Our target is a plasmid stabilization system protein from Planctomycetota: MRYRVLLSDELLAGVERHLDYLEQQSGGPGVAARWWEKAVEQVLSLDQMPNRCPLAPENDFEELTIRMLIVDRCLFLFTVDEKESVVRVLKMRHGSQSPRPL

We start from this antibody Fv, numbered sequentially along each chain: VH: EVQLQQSGAELVRAGSSVKMSCKASGYHFTFSILNWVKQRPGQGLEWIGYIFPQRGSTKYNEKFKGKTTLTVDKSSSTAYMQLRSLTSEDSAVYFCARQVLKGEADYLEYWGQGTTLTVSS VL: DIQMTQTTSSLSASLGDRVTISCRASQDISGHLNWYQQKPDGTVSLLIYYTSKLASGVPSRFSGSGSGTDYSLTISNLEQEDIATYFCQQSRDDFFTFGGGTKLEIK

Predicted starting complex, target first:
């Protein structure tokens, strides 16, 4: 079963903030570019078997089933719409941050 | 196969501007930093700067700040370098090169064929 | 800024020879040193990255070594196709600097 992977505006903004952080911490774009490549590859892989990913702690706050994809220390939070065959990636957070209502 | 196809040779007058291109194929354009390198006739290689296509973020060798502007068009997988206020010192071959980061190693693995710029007075 | 020096600007050697090209950095670059080959037609390609790692498709007669500020490229068993100019380049601290180049000619 193949799904369409859709990215929210909030997710894209979070990714941009993380890329900016990586550039500032490393003093250049190399670390950010490598993370970006890995993140894109892993997020797009959700088009197949997205339910392989574990449930996210955010489920305690939501009526939807929220799963997480881990890329390095970042958690990409997503839902699977089986009716439409769509994966919606809603936001990301660093794994050290507390879960919050979406 | 990774390829960087650069635009053709330019003959321009001093005082004008030029914009040359570097079209990438064979990889996802936003995944790698692109560098630009200058080589005057009979001389060595000189680093100009780079651009990270995903963010449009740039870094320039101080020697080239004010002379050079690096941009990208993500939809066409093309990087551009504009040189302004041209003088004979700008006559050179200009290369674009794809940066690779592997572990701690940063290197320029894939190079374009170069664009020759000749500035006439 | 880190400056890279290749004191030998040109070198002549015979086919089959072993040649060493030196490169010195103005400060410690901790192995962040790459080597590039520029053929007479102007084509530039990577030979060695991170001091000693061979780039894909590069013959094993090329090797690199060094540490700190002092680095070298060795070409064993010189072949005609090795006629080129060789540049070292440092990649420490997100600022790239090339050496002046060493032109290799075969006698």
């Amino acid at each position: 079963m193949r799904y369409r992977v859709l990215l929210s505006d909030e997710l894209l903004a979070g990714v941009e903030r993380h890329l900016d952080y990586l550039e500032q911490q490393s003093g250049g774009p190399g670390v950010a570019a490598r993370w970006w490549e890995k993140a894109v590859e892993q997020v797009l892989s959700l088009d197949q078997m997205p339910n392989r990913c574990p449930l996210a702690p955010e489920n305690d706050f939501e009526e939807l089933t929220i799963r997480m994809l881990i890329v390095d220390r970042c958690l990409f939070l997503f839902t699977v719409d089986e009716k439409e065959s769509v994966v919606r990636v809603l936001k990301m957070r660093h794994g050290s941050q507390s879960p919050r209502p979406l | 196969e990774v390829q960087l196809q650069q635009s053709g040779a330019e003959l321009v007058r001093a005082g004008s501007s030029v914009k040359m291109s570097c079209k990438a194929s064979g990889y996802h354009f936003t995944f790698s930093i692109l560098n630009w390198v200058k080589q005057r006739p009979g001389q060595g290689l000189e680093w100009i700067g780079y651009i990270f296509p995903q963010r449009g973020s740039t870094k320039y060798n101080e020697k080239f700040k004010g002379k050079t502007t690096l941009t990208v068009d993500k939809s066409s997988s093309t990087a551009y370098m504009q040189l302004r206020s041209l003088t004979s010192e700008d006559s050179a071959v200009y290369f674009c090169a794809r940066q690779v980061l592997k572990g701690e190693a940063d290197y320029l693995e894939y190079w374009g064929q170069g664009t020759t710029l000749t500035v006439s007075s | 800024d880190i400056q890279m020096t290749q004191t030998t600007s040109s070198l002549s050697a015979s086919l089959g020879d072993r040649v060493t090209i030196s490169c010195r950095a103005s400060q410690d670059i901790s192995g962040h040193l790459n080597w590039y080959q520029q053929k007479p037609d102007g084509t530039v390609s990577l030979l060695i990255y991170y001091t000693s790692k061979l780039a894909s498709g590069v013959p094993s007669r090329f090797s690199g070594s060094g540490s700190g500020t002092d680095y070298s490229l060795t070409i064993s068993n010189l072949e005609q196709e090795d006629i080129a100019t060789y540049f070292c380049q440092q990649s420490r601290d997100d600022f790239f600097t090339f050496g002046g180049g060493t032109k290799l000619e075969i006698k």

Every structure and outcome here is computed from a model of the interface, not measured.

Judged against the starting sequence, the heavy Phe52Tyr variant's predicted hold on the target is far looser. The phenylalanine lies against target Pro29, Ala32, Ala33 and Trp36, while tyrosine yields no reliable binding mode. That nonpolar patch probably has little room for a hydroxyl.

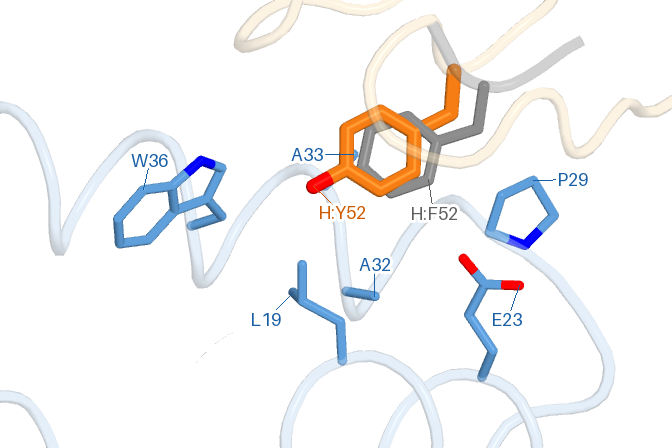
Heavy Phe52Tyr near target Pro29, Ala32, Ala33 and Trp36, with the old side chain gray, the new one orange and the target blue. Throughout, dashed lines are the polar contacts of just the one model drawn; some don't hold up in repeat predictions, and the text doesn't count them.

Introduce heavy His28Ile + Ile33Leu + Thr58Ala + Gln99Glu and what you get is a predicted improvement in binding. The antibody shifts, and heavy 33 trades target Pro29 for Ala33. Heavy 99, previously without a steady partner, forms a salt bridge with target Arg34, though it also approaches the like-charged Glu37. Heavy Ala58 only grazes the target, and heavy 28 makes no lasting contact. The bridge is a tempting explanation, but the mutations arrive together. This becomes the parent sequence.

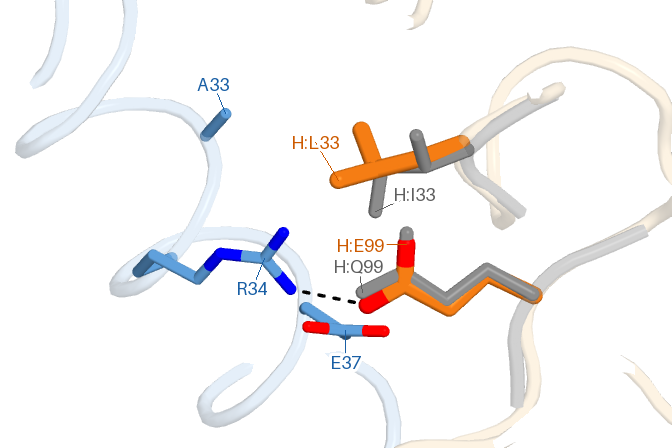
Heavy Ile33Leu + Gln99Glu beside target Ala33, Arg34 and Glu37.

Heavy Leu33His + Leu101Tyr sharply weakens predicted binding. The leucines rest on target Ala33 and on Glu37, Lys38 and Glu41, respectively, and the variant cannot be placed with confidence. Either ring might crowd the helix. We keep the parent.

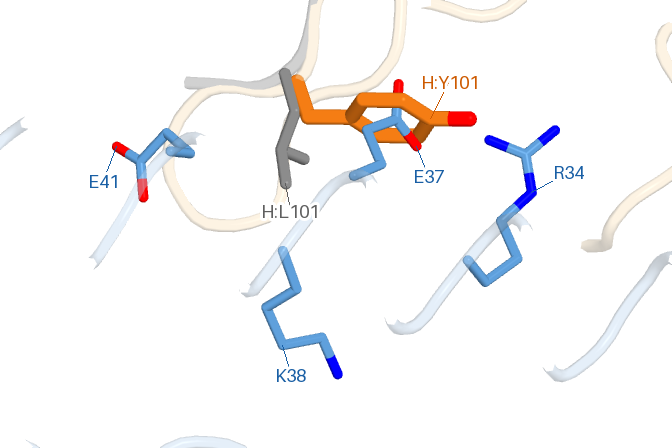
Heavy Leu101Tyr with target Arg34, Glu37, Lys38 and Glu41.

So here's the deal with heavy Arg55Leu + Ser57Gly: it is predicted to bind much worse. The arginine forms salt bridges with target Glu16, Asp20 and Glu23, whereas the serine only brushes the surface. No dependable complex emerges. Leucine cannot answer that acidic cluster, which is the likelier cause, although glycine may also loosen the loop.

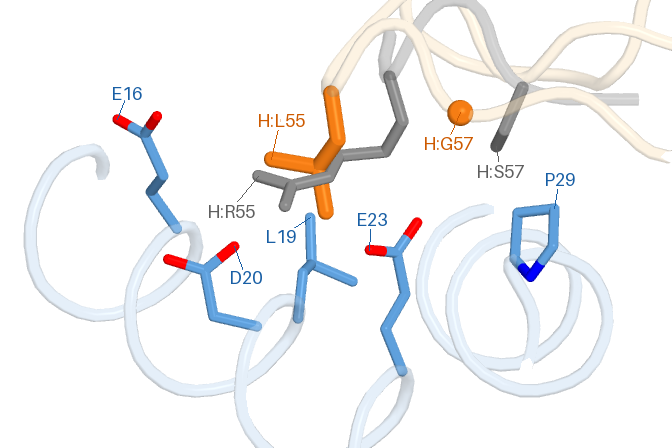
Heavy Arg55Leu + Ser57Gly facing target Glu16, Asp20 and Glu23.

A change is made to the binder: heavy Phe31Tyr. The computed outcome for binding is a decline. Tyrosine keeps the contacts with target Val40 and Leu44 but loses Trp36, suggesting that a longer, polar-tipped ring fits awkwardly here.

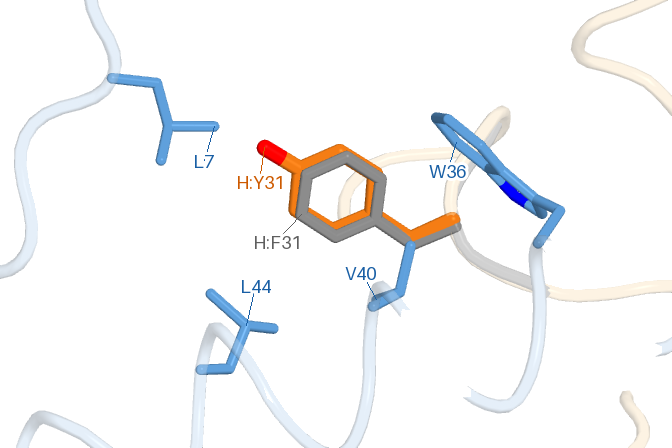
Heavy Phe31Tyr among target Trp36, Val40 and Leu44.

Quick pass on heavy Leu33Tyr + Gly103His: it seems to hurt predicted binding badly. The leucine meets target Ala33, and the glycine just reaches Glu41. With both enlarged, the model finds no convincing fit. Crowding is plausible at either site.

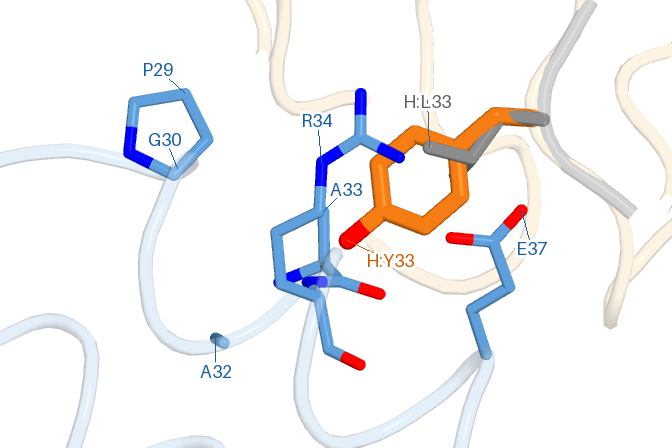
Heavy Leu33Tyr near target Pro29, Ala33 and Arg34.

Judged against the parent sequence, the heavy Phe31Leu + Tyr50His variant's modelled hold is neither firmer nor looser. Leucine retains target Trp36 and Val40 but not Leu44, and histidine gives up Ala33. As the antibody shifts, heavy Leu33, Phe52 and Lys59 pick up target Pro29, while the heavy Glu99 bridge and the heavy Gln54 hydrogen bond to target Glu16 disappear. Gains and losses may cancel. The parent stays.

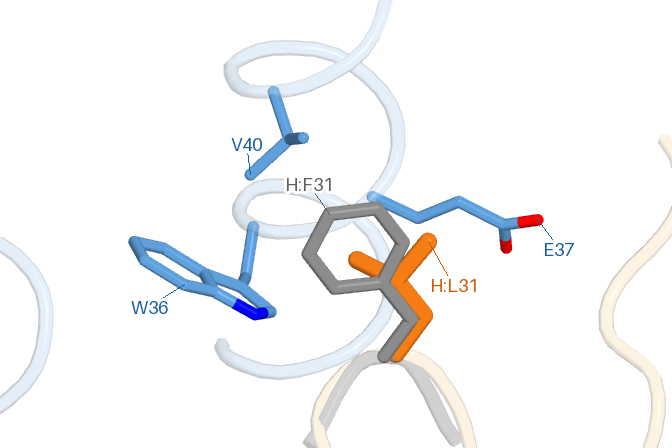
Heavy Phe31Leu beside target Trp36, Glu37 and Val40.

Introduce heavy Leu33Asp + Phe52Leu + Lys59Asn + Leu101Lys and you get a steep decline in predicted binding. The complex is too uncertain to read new contacts. We can suspect the charge placed where leucine met target Ala33, or the loss of the ring against target Leu19, Ala32, Ala33 and Trp36, but we cannot separate the mutations.

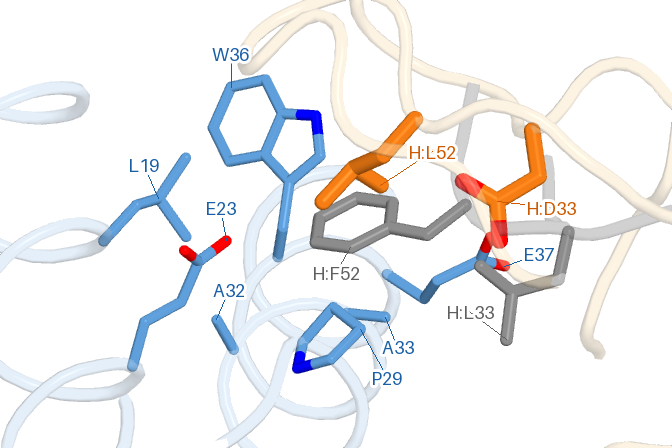
Heavy Phe52Leu + Leu33Asp with target Leu19, Ala32, Ala33 and Trp36.

Heavy Tyr50Phe + Gln54Val + Ser57Gly + Leu101Ile greatly weakens computed binding. Heavy 50 still meets target Ala33, and heavy 57 remains marginal. Valine keeps target Trp36 but cannot hydrogen-bond to Glu16 as glutamine does. Isoleucine keeps target Glu37 but loses Lys38 and Glu41. These losses may contribute, though they hardly explain so large a drop.

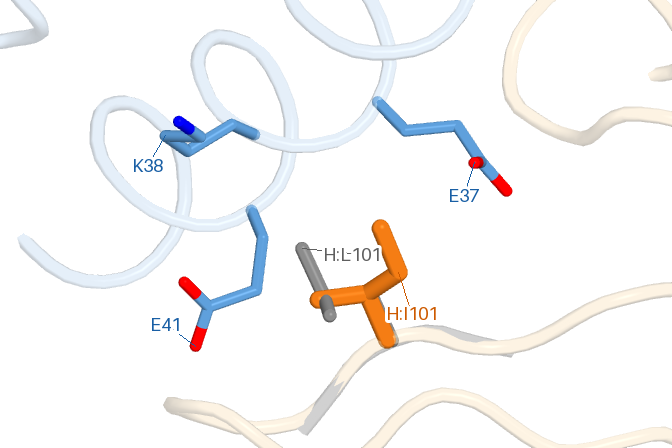
Heavy Leu101Ile alongside target Glu37, Lys38 and Glu41.

Here's the deal with heavy Thr30Asn + Leu33Ser + Gln54Leu + light Asp94Gly: the model expects far worse binding. In the parent, heavy Thr30 hydrogen-bonds to target Trp36 through the backbone, and light Asp94 forms a salt bridge with target Arg34. The new side chains cannot supply that bridge or the bond to target Glu16, and serine offers less surface to Ala33. With no trustworthy structure, any of these could matter.

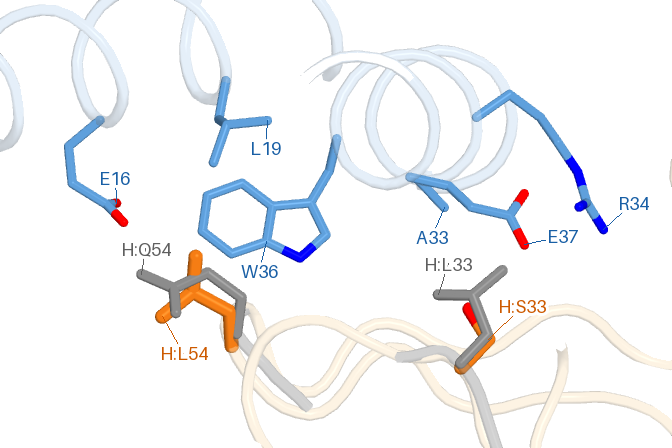
Heavy Gln54Leu + Leu33Ser near target Glu16, Ala33 and Trp36.

A change is made to the binder: light Phe96Asn. The predicted outcome is a decline in binding. Phenylalanine only skims target Arg34, and asparagine makes no persistent contact. So small a loss explains little; perhaps the ring also supports the surrounding loops.

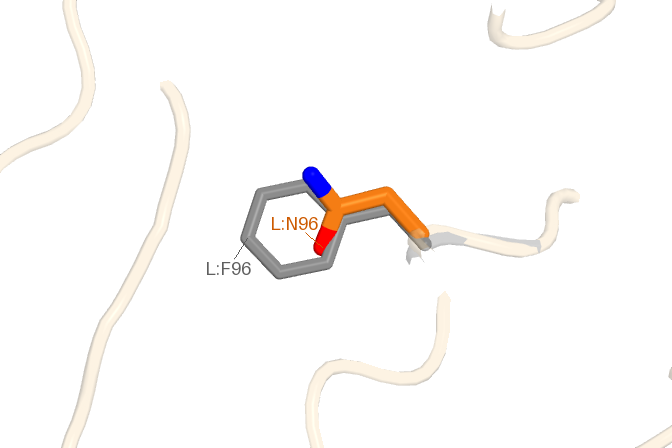
Light Phe96Asn, with no target residue close enough to draw.

Quick pass on heavy Glu99Asn + Leu101Val: it seems to hurt modelled binding. Neutral asparagine loses the bridge to target Arg34. Valine exchanges target Lys38 and Glu41 for Arg34 and adds a backbone hydrogen bond to Glu37. New contacts around target Pro29 and Gly30 apparently do not compensate.

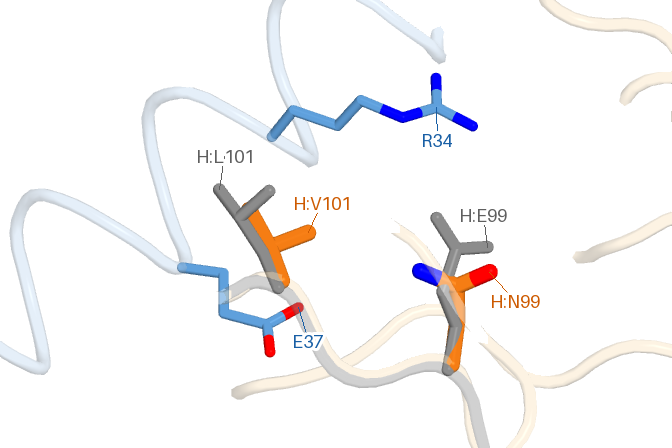
Heavy Leu101Val + Glu99Asn beside target Arg34 and Glu37.

Judged against the parent sequence, the heavy Phe31Ser variant's predicted hold is firmer. Serine keeps target Val40 and gives up Trp36 and Leu44. Elsewhere, though, heavy Tyr50 and Phe52 gain target Pro29, and heavy Tyr50 leaves Ala33 and hydrogen-bonds to the target's Gly30 backbone. Heavy Glu99 and Asp106 no longer sit close to the negative charge of target Glu37. A small side chain may let the whole interface settle, which would fit the poorer result with tyrosine. This is our new parent sequence.

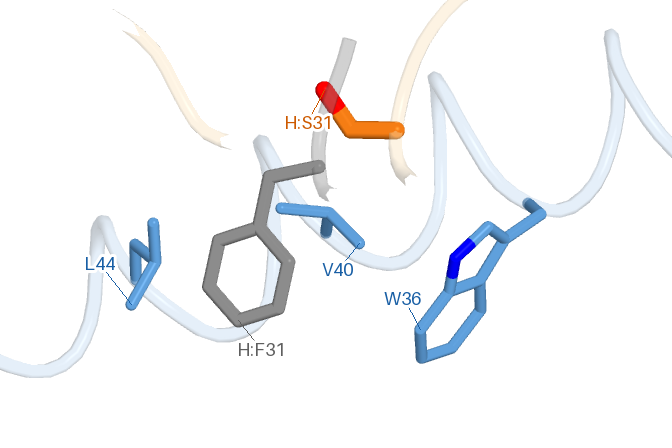
Heavy Phe31Ser with target Trp36, Val40 and Leu44.

Introduce heavy Ser32Asn + light Phe96Tyr and what you get is an improvement in computed binding. Where serine scarcely reaches target Glu37, asparagine lies against it and donates a hydrogen bond. The new tyrosine turns a glancing contact with target Arg34 into a hydrogen bond, while heavy Tyr50 swaps its bond to target Gly30 for simple packing. Both mutations give a charged group a neutral partner, so either or both may help. We carry them forward.

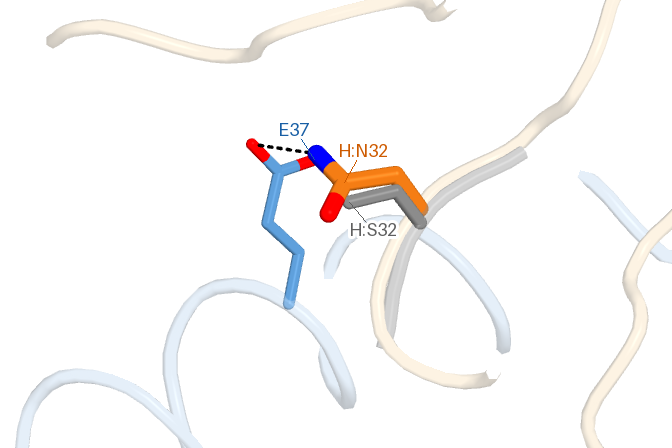
Heavy Ser32Asn next to target Glu37.

Heavy Glu99Ile + Leu101Glu weakens predicted binding. Isoleucine forfeits the bridge to target Arg34. The new glutamate keeps leucine's contact with Arg34 and its backbone bond to target Glu37, but loses Lys38 and brings a negative charge close to Glu37. The lost attraction and added repulsion probably work together, and the parent stands.

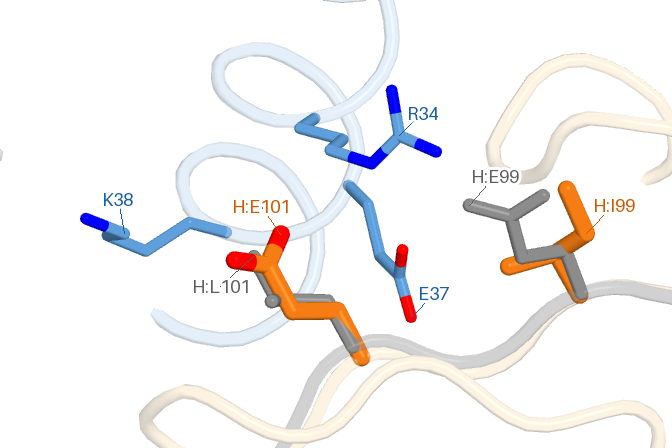
Heavy Leu101Glu + Glu99Ile among target Arg34, Glu37 and Lys38.

Our best design therefore carries heavy His28Ile + Phe31Ser + Ser32Asn + Ile33Leu + Thr58Ala + Gln99Glu + light Phe96Tyr. Its interface is confidently modelled, and it is predicted to bind far better than the start: VH: EVQLQQSGAELVRAGSSVKMSCKASGYIFTSNLLNWVKQRPGQGLEWIGYIFPQRGSAKYNEKFKGKTTLTVDKSSSTAYMQLRSLTSEDSAVYFCAREVLKGEADYLEYWGQGTTLTVSS VL: DIQMTQTTSSLSASLGDRVTISCRASQDISGHLNWYQQKPDGTVSLLIYYTSKLASGVPSRFSGSGSGTDYSLTISNLEQEDIATYFCQQSRDDFYTFGGGTKLEIK

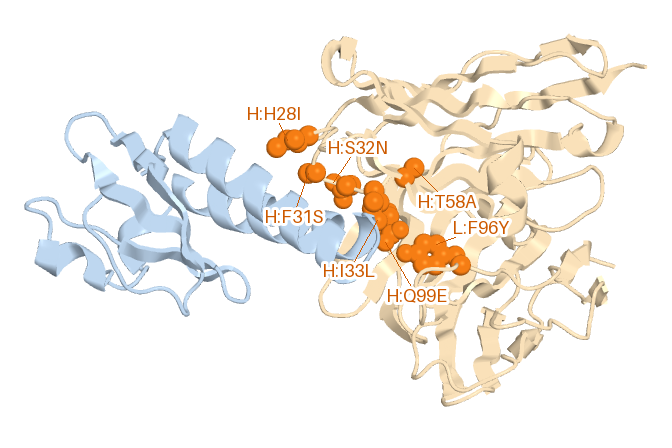
The final complex, target pale blue and binder pale orange, with side chains that differ from the start as orange spheres.

So what does this target want? The predictions favor a nonpolar center, with heavy Phe52 against target Leu19, Pro29, Ala32, Ala33 and Trp36, and heavy Leu33 on Ala33. On one flank they favor heavy Arg55 facing target Glu16, Asp20 and Glu23, helped by hydrogen bonds from heavy Gln54 and Ser57. On the other, target Arg34 pairs with heavy Glu99, heavy Asp106 and light Asp94, and hydrogen-bonds to light Tyr96. Target Glu37 suits a neutral donor such as heavy Asn32, heavy Leu101 lies along target Arg34 and Lys38, and a small serine does best at heavy 31.

The predictions argue against tyrosine at heavy 31 or 52 and asparagine at light 96. More tentatively, since these mutations come in groups, they discourage rings or polar residues at heavy 33, replacing heavy Leu101, especially with an acid beside target Glu37, and removing the charge at heavy 55 or 99.